Side-chain swaps in a nanobody against a HigB toxin

The binder covered a patch of helices and neighbouring loops on a type II toxin-antitoxin system HigB family toxin from Chamaesiphon. That surface mixed nonpolar side chains, charged groups and exposed backbone. All effects on binding were predictions from computer-built interfaces, with neither structures nor outcomes measured.

Target sequence: MHIISRKRLLEFAKIHADSETPLDTWYRIAKAAEWQNLVELREAYPSADLVGIYTIFNIKGNHYRLIGEINYRSGTIFVRDILTHAEYDKDEWK

Starting nanobody: QVQLQESGGGLVQAGGSLRLSCTTSGRTSSLTAVSWFRQAPGEEREFVGAIVWSVDFTDYADSVKGRFTISRDNAKNTFYLQMNSLKTEDTAVYYCAAQGEADYFDEEYVDYWGQGTQVTVSS

Co-folded model of the target and the binder:
Amino acid sequence: MHIISRKRLLEFAKIHADSETPLDTWYRIAKAAEWQNLVELREAYPSADLVGIYTIFNIKGNHYRLIGEINYRSGTIFVRDILTHAEYDKDEWK
Amino acid sequence: QVQLQESGGGLVQAGGSLRLSCTTSGRTSSLTAVSWFRQAPGEEREFVGAIVWSVDFTDYADSVKGRFTISRDNAKNTFYLQMNSLKTEDTAVYYCAAQGEADYFDEEYVDYWGQGTQVTVSS
Repeated sequence: MHIISRKRLLEFAKIHADSETPLDTWYRIAKAAEWQNLVELREAYPSADLVGIYTIFNIKGNHYRLIGEINYRSGTIFVRDILTHAEYDKDEWK
Repeated sequence: QVQLQESGGGLVQAGGSLRLSCTTSGRTSSLTAVSWFRQAPGEEREFVGAIVWSVDFTDYADSVKGRFTISRDNAKNTFYLQMNSLKTEDTAVYYCAAQGEADYFDEEYVDYWGQGTQVTVSS
């Protein structure tokens, strides 16, 4: 998939150093992937969740949430936000 | 439940090659990644490499890149670690590990472990 953008992952990792390797791992897998739908995506990330137009990935177990908007036709993932578990639970990101 | 069984460990000369096998059995349809870890005496267990086969993705620790290769057999129940250009510092117990999520680098998220197989590299 084409990821927009890696910069957002790197900026979050500067604040949350323990997310650096988990986010890089996610990025490298997602970049290598050619997912056509959520079923294929869940072969690698079975816990990924669809909330409205957003696909939510668990990062470093339950510590972080990556909010992605996926265009399967263009093969693009837009990284909309990366949140701590607590921030995600506030539902303010929608 | 999933069972993992390693084989292929042994004694090998420095510069030599060895292939480890990890055979998976049981409820394997829930697995997404297989990884290899190793532990030398008196040291912490360290990541060696992983495969996420649904996306044809492999990754390796810097210390083994270009020398080690992970692959999956045609029957999809056996995973190999091909170790080339072996060094004495590769001496360790090697563990096969499997998990339901592709987050393979951290042993905290490993769901199943093999028993380990000893690899000894002599000079």

Numbering ran sequentially along each chain, without an antibody scheme. Each mutant was built on, and compared with, the best design so far, called the incumbent.

E101T replaced a CDR3 glutamate that hydrogen-bonded to the side chain and backbone of target Ser47. The change was predicted to be neutral for binding and was not kept. Thr101 only grazed target Ala44, while binder Tyr109 gained a hydrogen bond to the backbone of target Gly61, which may have offset the loss.

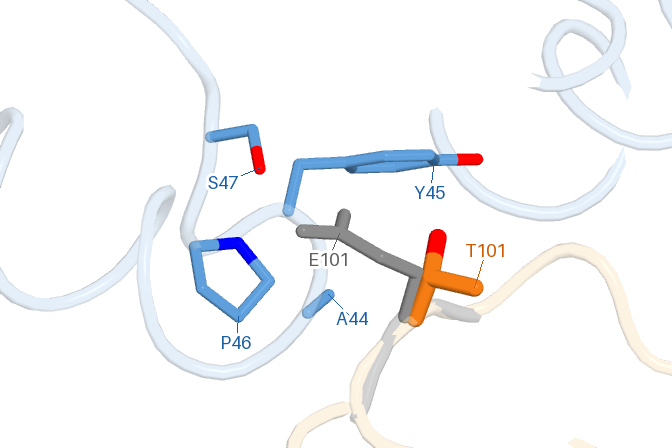
E101T beside target Ala44 to Ser47, with the old side chain gray, the new one orange and target residues blue. In every panel, a dashed line is a polar contact in that particular model; only those that persist from model to model count as bonds in the text.

V52F+V55Y enlarged the CDR2 valines: Val52 had brushed target Ile29 and Ala44, and Val55 had rested against target Ala33 and Trp35. The pair left the predicted hold far looser than the incumbent's. No reliable complex emerged, so crowding by the rings was only a guess.

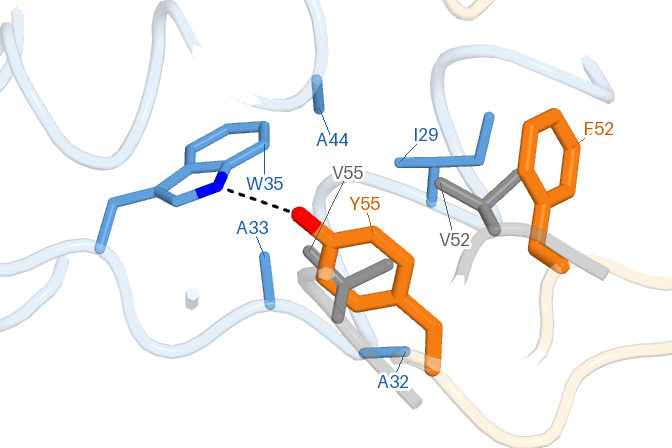
V52F+V55Y near target Ile29, Ala33, Trp35 and Ala44.

T32N+A102D altered CDR1 Thr32, which lay against target Ala44 and Pro46, and CDR3 Ala102, which touched target Ala44 and Tyr45 and shared a backbone hydrogen bond with Ala44. With these swaps, the nanobody was expected to bind far more loosely. It could not be placed with confidence; polar groups may have been costly to bury on this largely nonpolar patch.

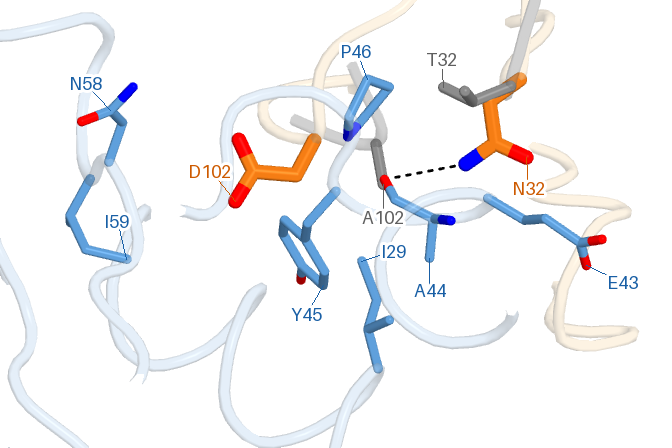
T32N+A102D near target Ala44, Tyr45 and Pro46.

A102R+F105Q changed the same alanine along with CDR3 Phe105, which covered target Thr21, Pro22 and Thr25. The pair seemed to hurt predicted binding. Arg102 found no stable partner, Gln105 only skimmed the helix, and binder Tyr104 left target Ile29. Arginine was probably too large for the alanine's niche, though losing the ring could also have mattered.

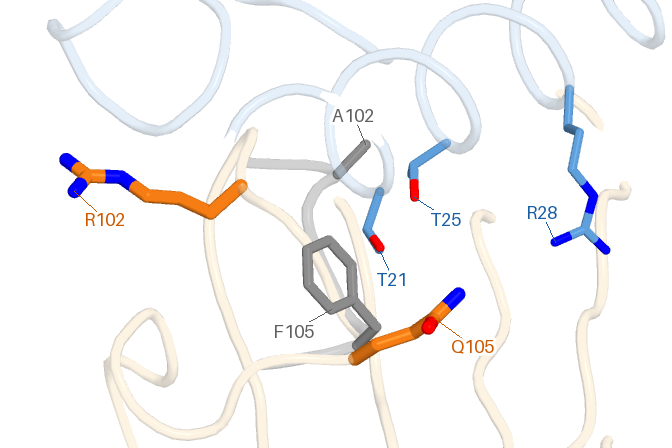
A102R+F105Q near target Thr21, Thr25 and Arg28, with the old binder laid onto the new pose.

T32V+E101D removed the hydroxyl from the threonine on target Ala44 and Pro46 and shortened the glutamate bonded to target Ser47. The change was predicted to help binding, and this mutant became the incumbent. Val32 kept the threonine's contacts, but Asp101 had no lasting partner and binder Ala102 lost its backbone hydrogen bond. Valine, shaped like threonine but nonpolar, plausibly suited the alanine and proline better, although neither swap was isolated.

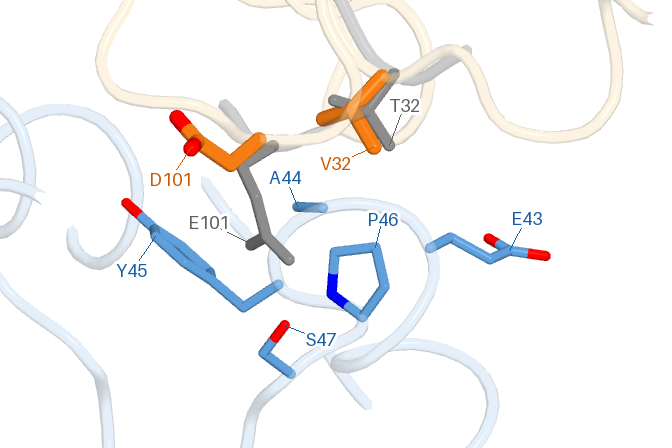
T32V+E101D beside target Glu43 to Ser47.

G100K+D106G replaced CDR3 Gly100, which grazed target Pro46, and Asp106, which had no consistent target contact. The predicted hold came out tighter, and both swaps were carried forward. Neither new residue engaged the target any further, but binder Ala102 regained its backbone bond to target Ala44 and binder Asp103 settled against target Lys60. Binder Tyr104 and Phe105 gave up some helix contacts. Relocating a flexible glycine may have let the loop reseat.

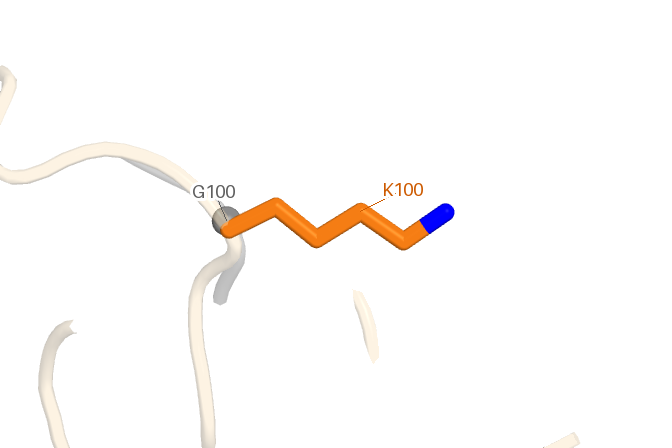
G100K, with no target residue close enough to be drawn.

D103N+Y109F altered CDR3 residues that both leaned on target Lys60, with Asp103 also hydrogen-bonding to the backbone of Lys60 and Gly61. This mutant was expected to bind about as before, and the incumbent stayed. Asn103 kept the hydrogen bonds but not the packing, while Phe109 touched both target residues. Neither the charge nor the hydroxyl appeared essential.

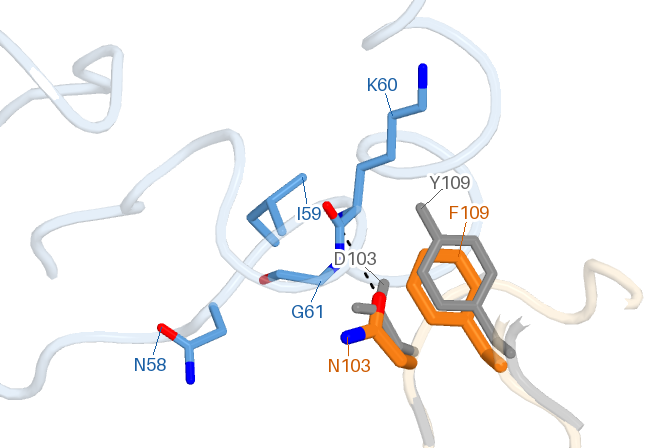
D103N+Y109F beside target Asn58 to Gly61.

F57S+D101I removed the CDR2 ring lying on target Arg28 and Ile29, and an aspartate that now skimmed target Ala44 to Ser47. The change seemed to hurt predicted binding badly. No trustworthy pose was found. Serine could hardly have replaced the ring's broad nonpolar face, but the isoleucine might have shared the blame.

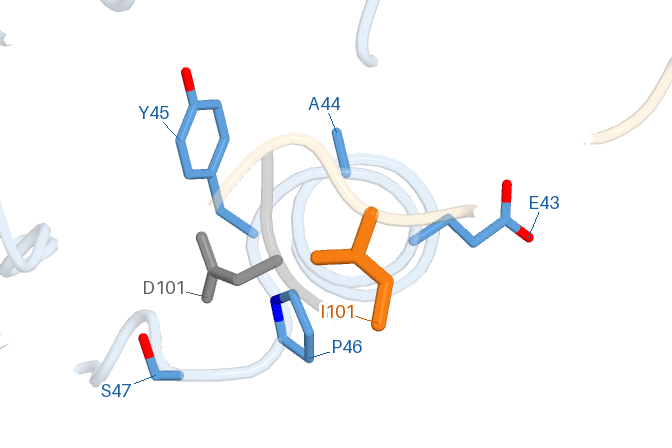
D101I beside target Glu43 to Ser47.

V32I+D103N enlarged the valine then touching target Glu43 and Pro46 and neutralized the aspartate at target Lys60 and Gly61. The pair was computed to hurt binding. Ile32 added target Ala44 and Asn103 kept its hydrogen bonds, so the contacts explained little. Since D103N had appeared in a neutral mutant, excess bulk at binder position 32 was the likelier cause.

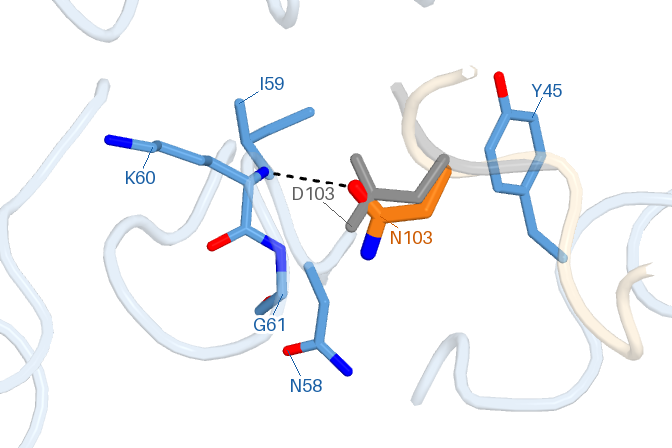
D103N near target Tyr45, Lys60 and Gly61.

F57L+D101T replaced the ring on target Arg28 and Ile29 and the aspartate lying loosely along target Ala44 to Ser47. It left the modelled hold far looser. Leu57 reached only Ile29, Thr101 had no firm contact, and binder Ala102 lost its packing against target Ala44 and Tyr45. Threonine had been tolerated at 101 in the starting design, which pointed toward the missing ring.

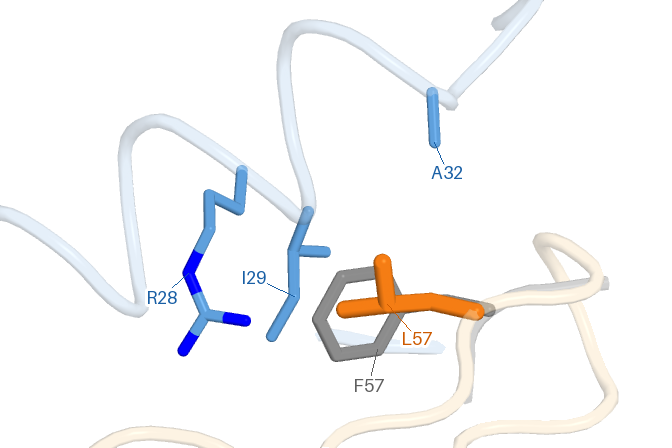
F57L near target Arg28, Ile29 and Ala32.

V55A+Y104F trimmed the valine on target Ala33 and Trp35 and the CDR3 tyrosine then on target Thr21 and Pro22. With both in place, the nanobody was predicted to bind more loosely. Ala55 lost Trp35 and Phe104 lost Pro22, so thinner packing at either site could have been responsible.

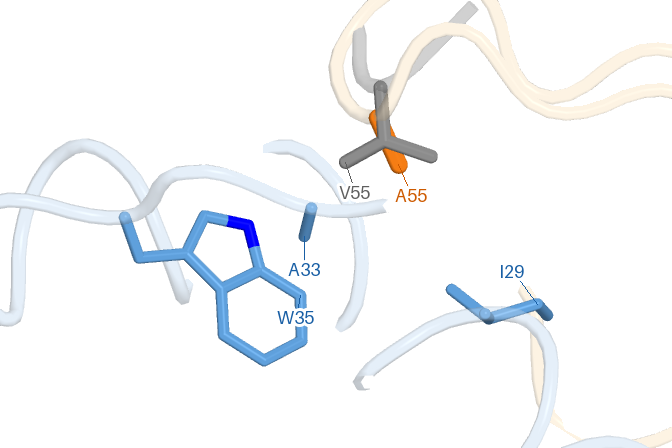
V55A near target Ile29, Ala33 and Trp35.

V52I+D101L changed residues in light contact with the target, Val52 at Ile29 and Ala44, and Asp101 along Ala44 to Ser47. The swaps seemed to hurt computed binding. Ile52 now pressed on target Ile29 and Leu101 on target Pro46, so added nonpolar contact was not enough. Position 101 may have preferred a polar group near the target backbone.

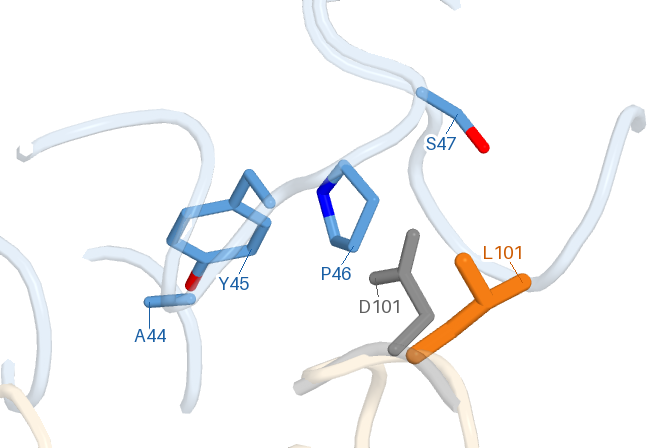
D101L beside target Ala44 to Ser47.

D59Y+K100F replaced the CDR2 aspartate salt-bridged to target Arg28 and the lysine grazing target Pro46. The change was predicted to hurt binding greatly. Tyr59 lay against Arg28 without balancing its charge, and binder Lys65, also positive, came close to that arginine. Phe100 still only grazed Pro46. Trading attraction for repulsion was a likely cause, though the swaps were not separated.

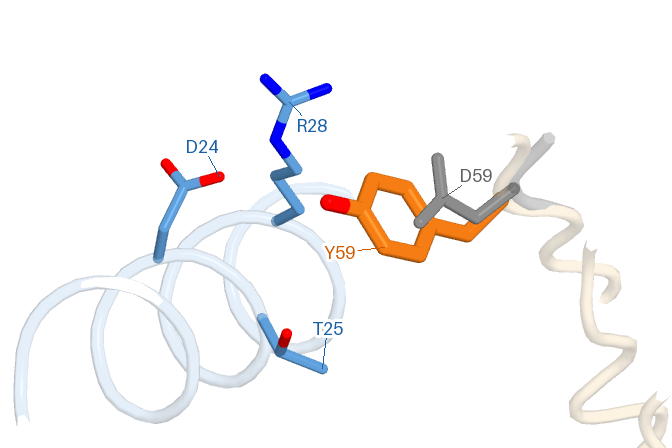
D59Y near target Asp24, Thr25 and Arg28.

D59N+Y104D neutralized the same partner of target Arg28 and put an acid in place of the ring on target Thr21 and Pro22. The predicted hold was looser than the incumbent's. Asn59 offered Arg28 only a hydrogen bond, Asp104 touched target Pro22 and Lys60, and binder Asp103 lost its bond to the Lys60 backbone. Either the missing salt bridge or the disturbed CDR3 could have accounted for this.

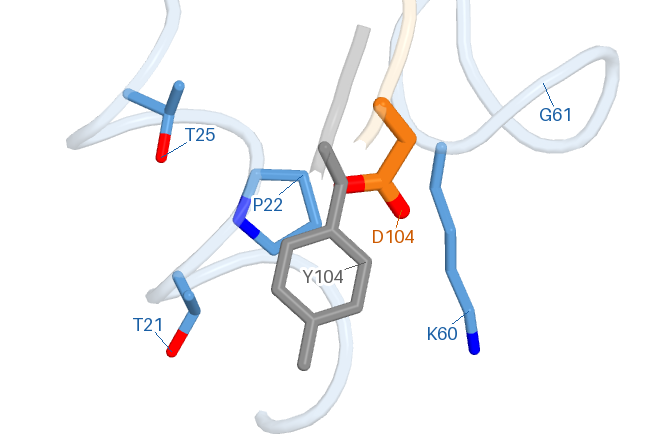
Y104D near target Thr21, Pro22 and Lys60.

Y109I exchanged the CDR3 tyrosine resting on target Lys60 for a smaller, branched side chain. With this swap, the nanobody was predicted to bind more tightly, and the mutant became the incumbent. Ile109 stayed on Lys60, binder Asp101 gained hydrogen bonds to the side chain and backbone of target Ser47, and binder Tyr104 traded target Thr21 for Thr25. A compact nonpolar group probably covered the lysine's hydrocarbon stem while giving the loop room to settle.

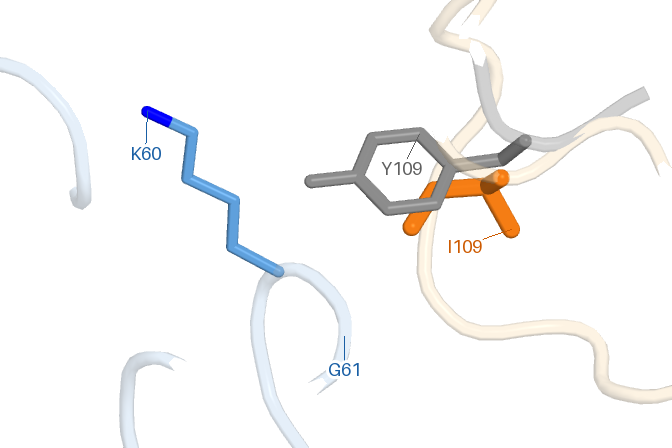
Y109I beside target Lys60 and Gly61.

F57I+D59Y replaced both the ring on target Arg28 and Ile29 and the acid paired with Arg28. The change seemed to hurt severely in the prediction. No dependable arrangement was obtained, but the result fitted the idea that this arginine favored an aromatic face and a negative charge beside it.

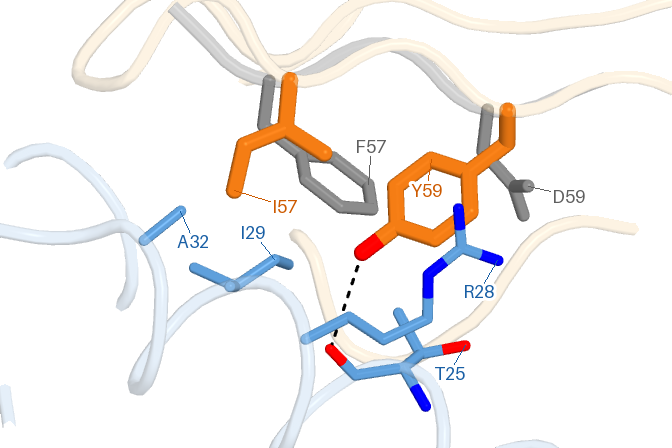
F57I+D59Y near target Thr25, Arg28, Ile29 and Ala32.

F57W+A102I enlarged that same ring and the alanine tucked against target Ala44 and Tyr45. The pair was predicted to hurt binding. Both positions kept their contacts and Ile102 added target Ile29, but binder Val32 lost target Ala44, and binder Asp101 lost target Tyr45 and its bond to the Ser47 backbone. The added bulk may have pushed these neighbours away.

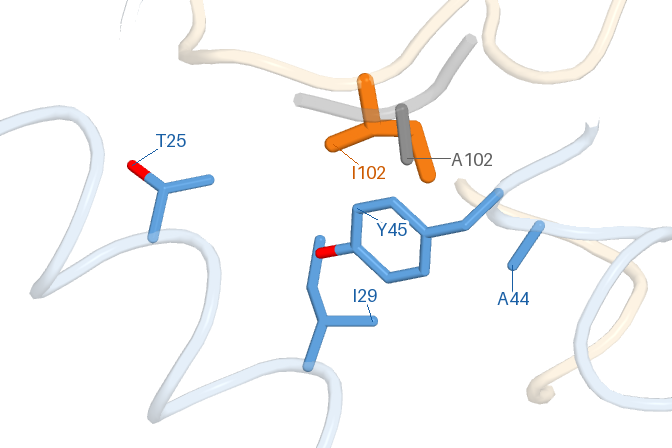
A102I near target Ile29, Ala44 and Tyr45.

E108W+I109D changed adjacent CDR3 residues, Glu108 brushing target Lys60 and Ile109 lying against it. It left the expected hold far looser. Neither new residue stayed in contact with the target, and binder Asp101 lost its hydrogen bonds to target Ser47. An opposite charge was apparently no substitute for nonpolar contact with this lysine, though the tryptophan may have contributed.

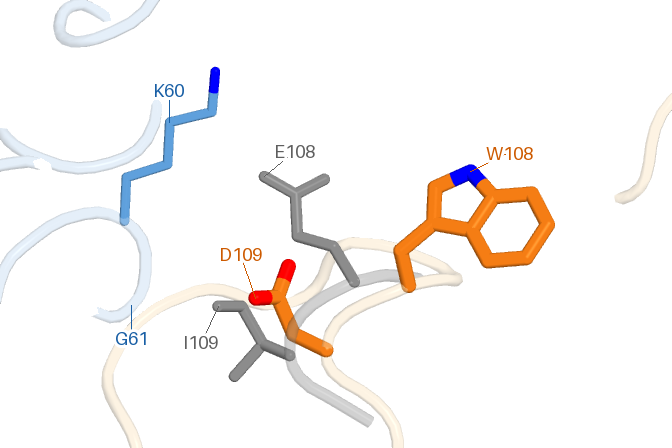
E108W+I109D beside target Lys60 and Gly61.

The best design carried T32V+G100K+E101D+D106G+Y109I. It was predicted to bind far better than the starting nanobody, with a confidently modelled interface.

Final sequence: QVQLQESGGGLVQAGGSLRLSCTTSGRTSSLVAVSWFRQAPGEEREFVGAIVWSVDFTDYADSVKGRFTISRDNAKNTFYLQMNSLKTEDTAVYYCAAQKDADYFGEEIVDYWGQGTQVTVSS

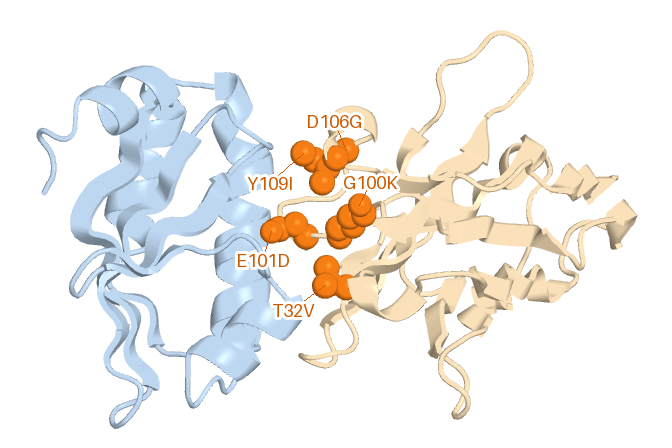
The whole final complex, with the target pale blue, the binder pale orange and side chains that differ from the start as orange spheres.

With the caveat that most swaps came in pairs, the predictions favored leaving CDR2 intact: Phe57 across target Arg28 and Ile29, acidic Asp59 paired with Arg28, and medium-sized Val55 against target Ala33 and Trp35. Along target Glu43 to Ser47, they favored compact, nonpolar Val32, tiny Ala102 with its backbone hydrogen bond, and a polar residue at binder position 101. Around target Lys60 and Gly61, they favored a hydrogen-bonding side chain at binder position 103 and aliphatic Ile109, in a loop that also carried Lys100 and Gly106 and laid aromatic Tyr104 and Phe105 against target Thr25.

The predictions disfavored mutants that removed the ring or the acid beside target Arg28, added bulk at binder positions 32, 52, 55 or 102, or put a charge at 102, 104 or 109. Close fit appeared to matter more for predicted binding than extra side-chain surface.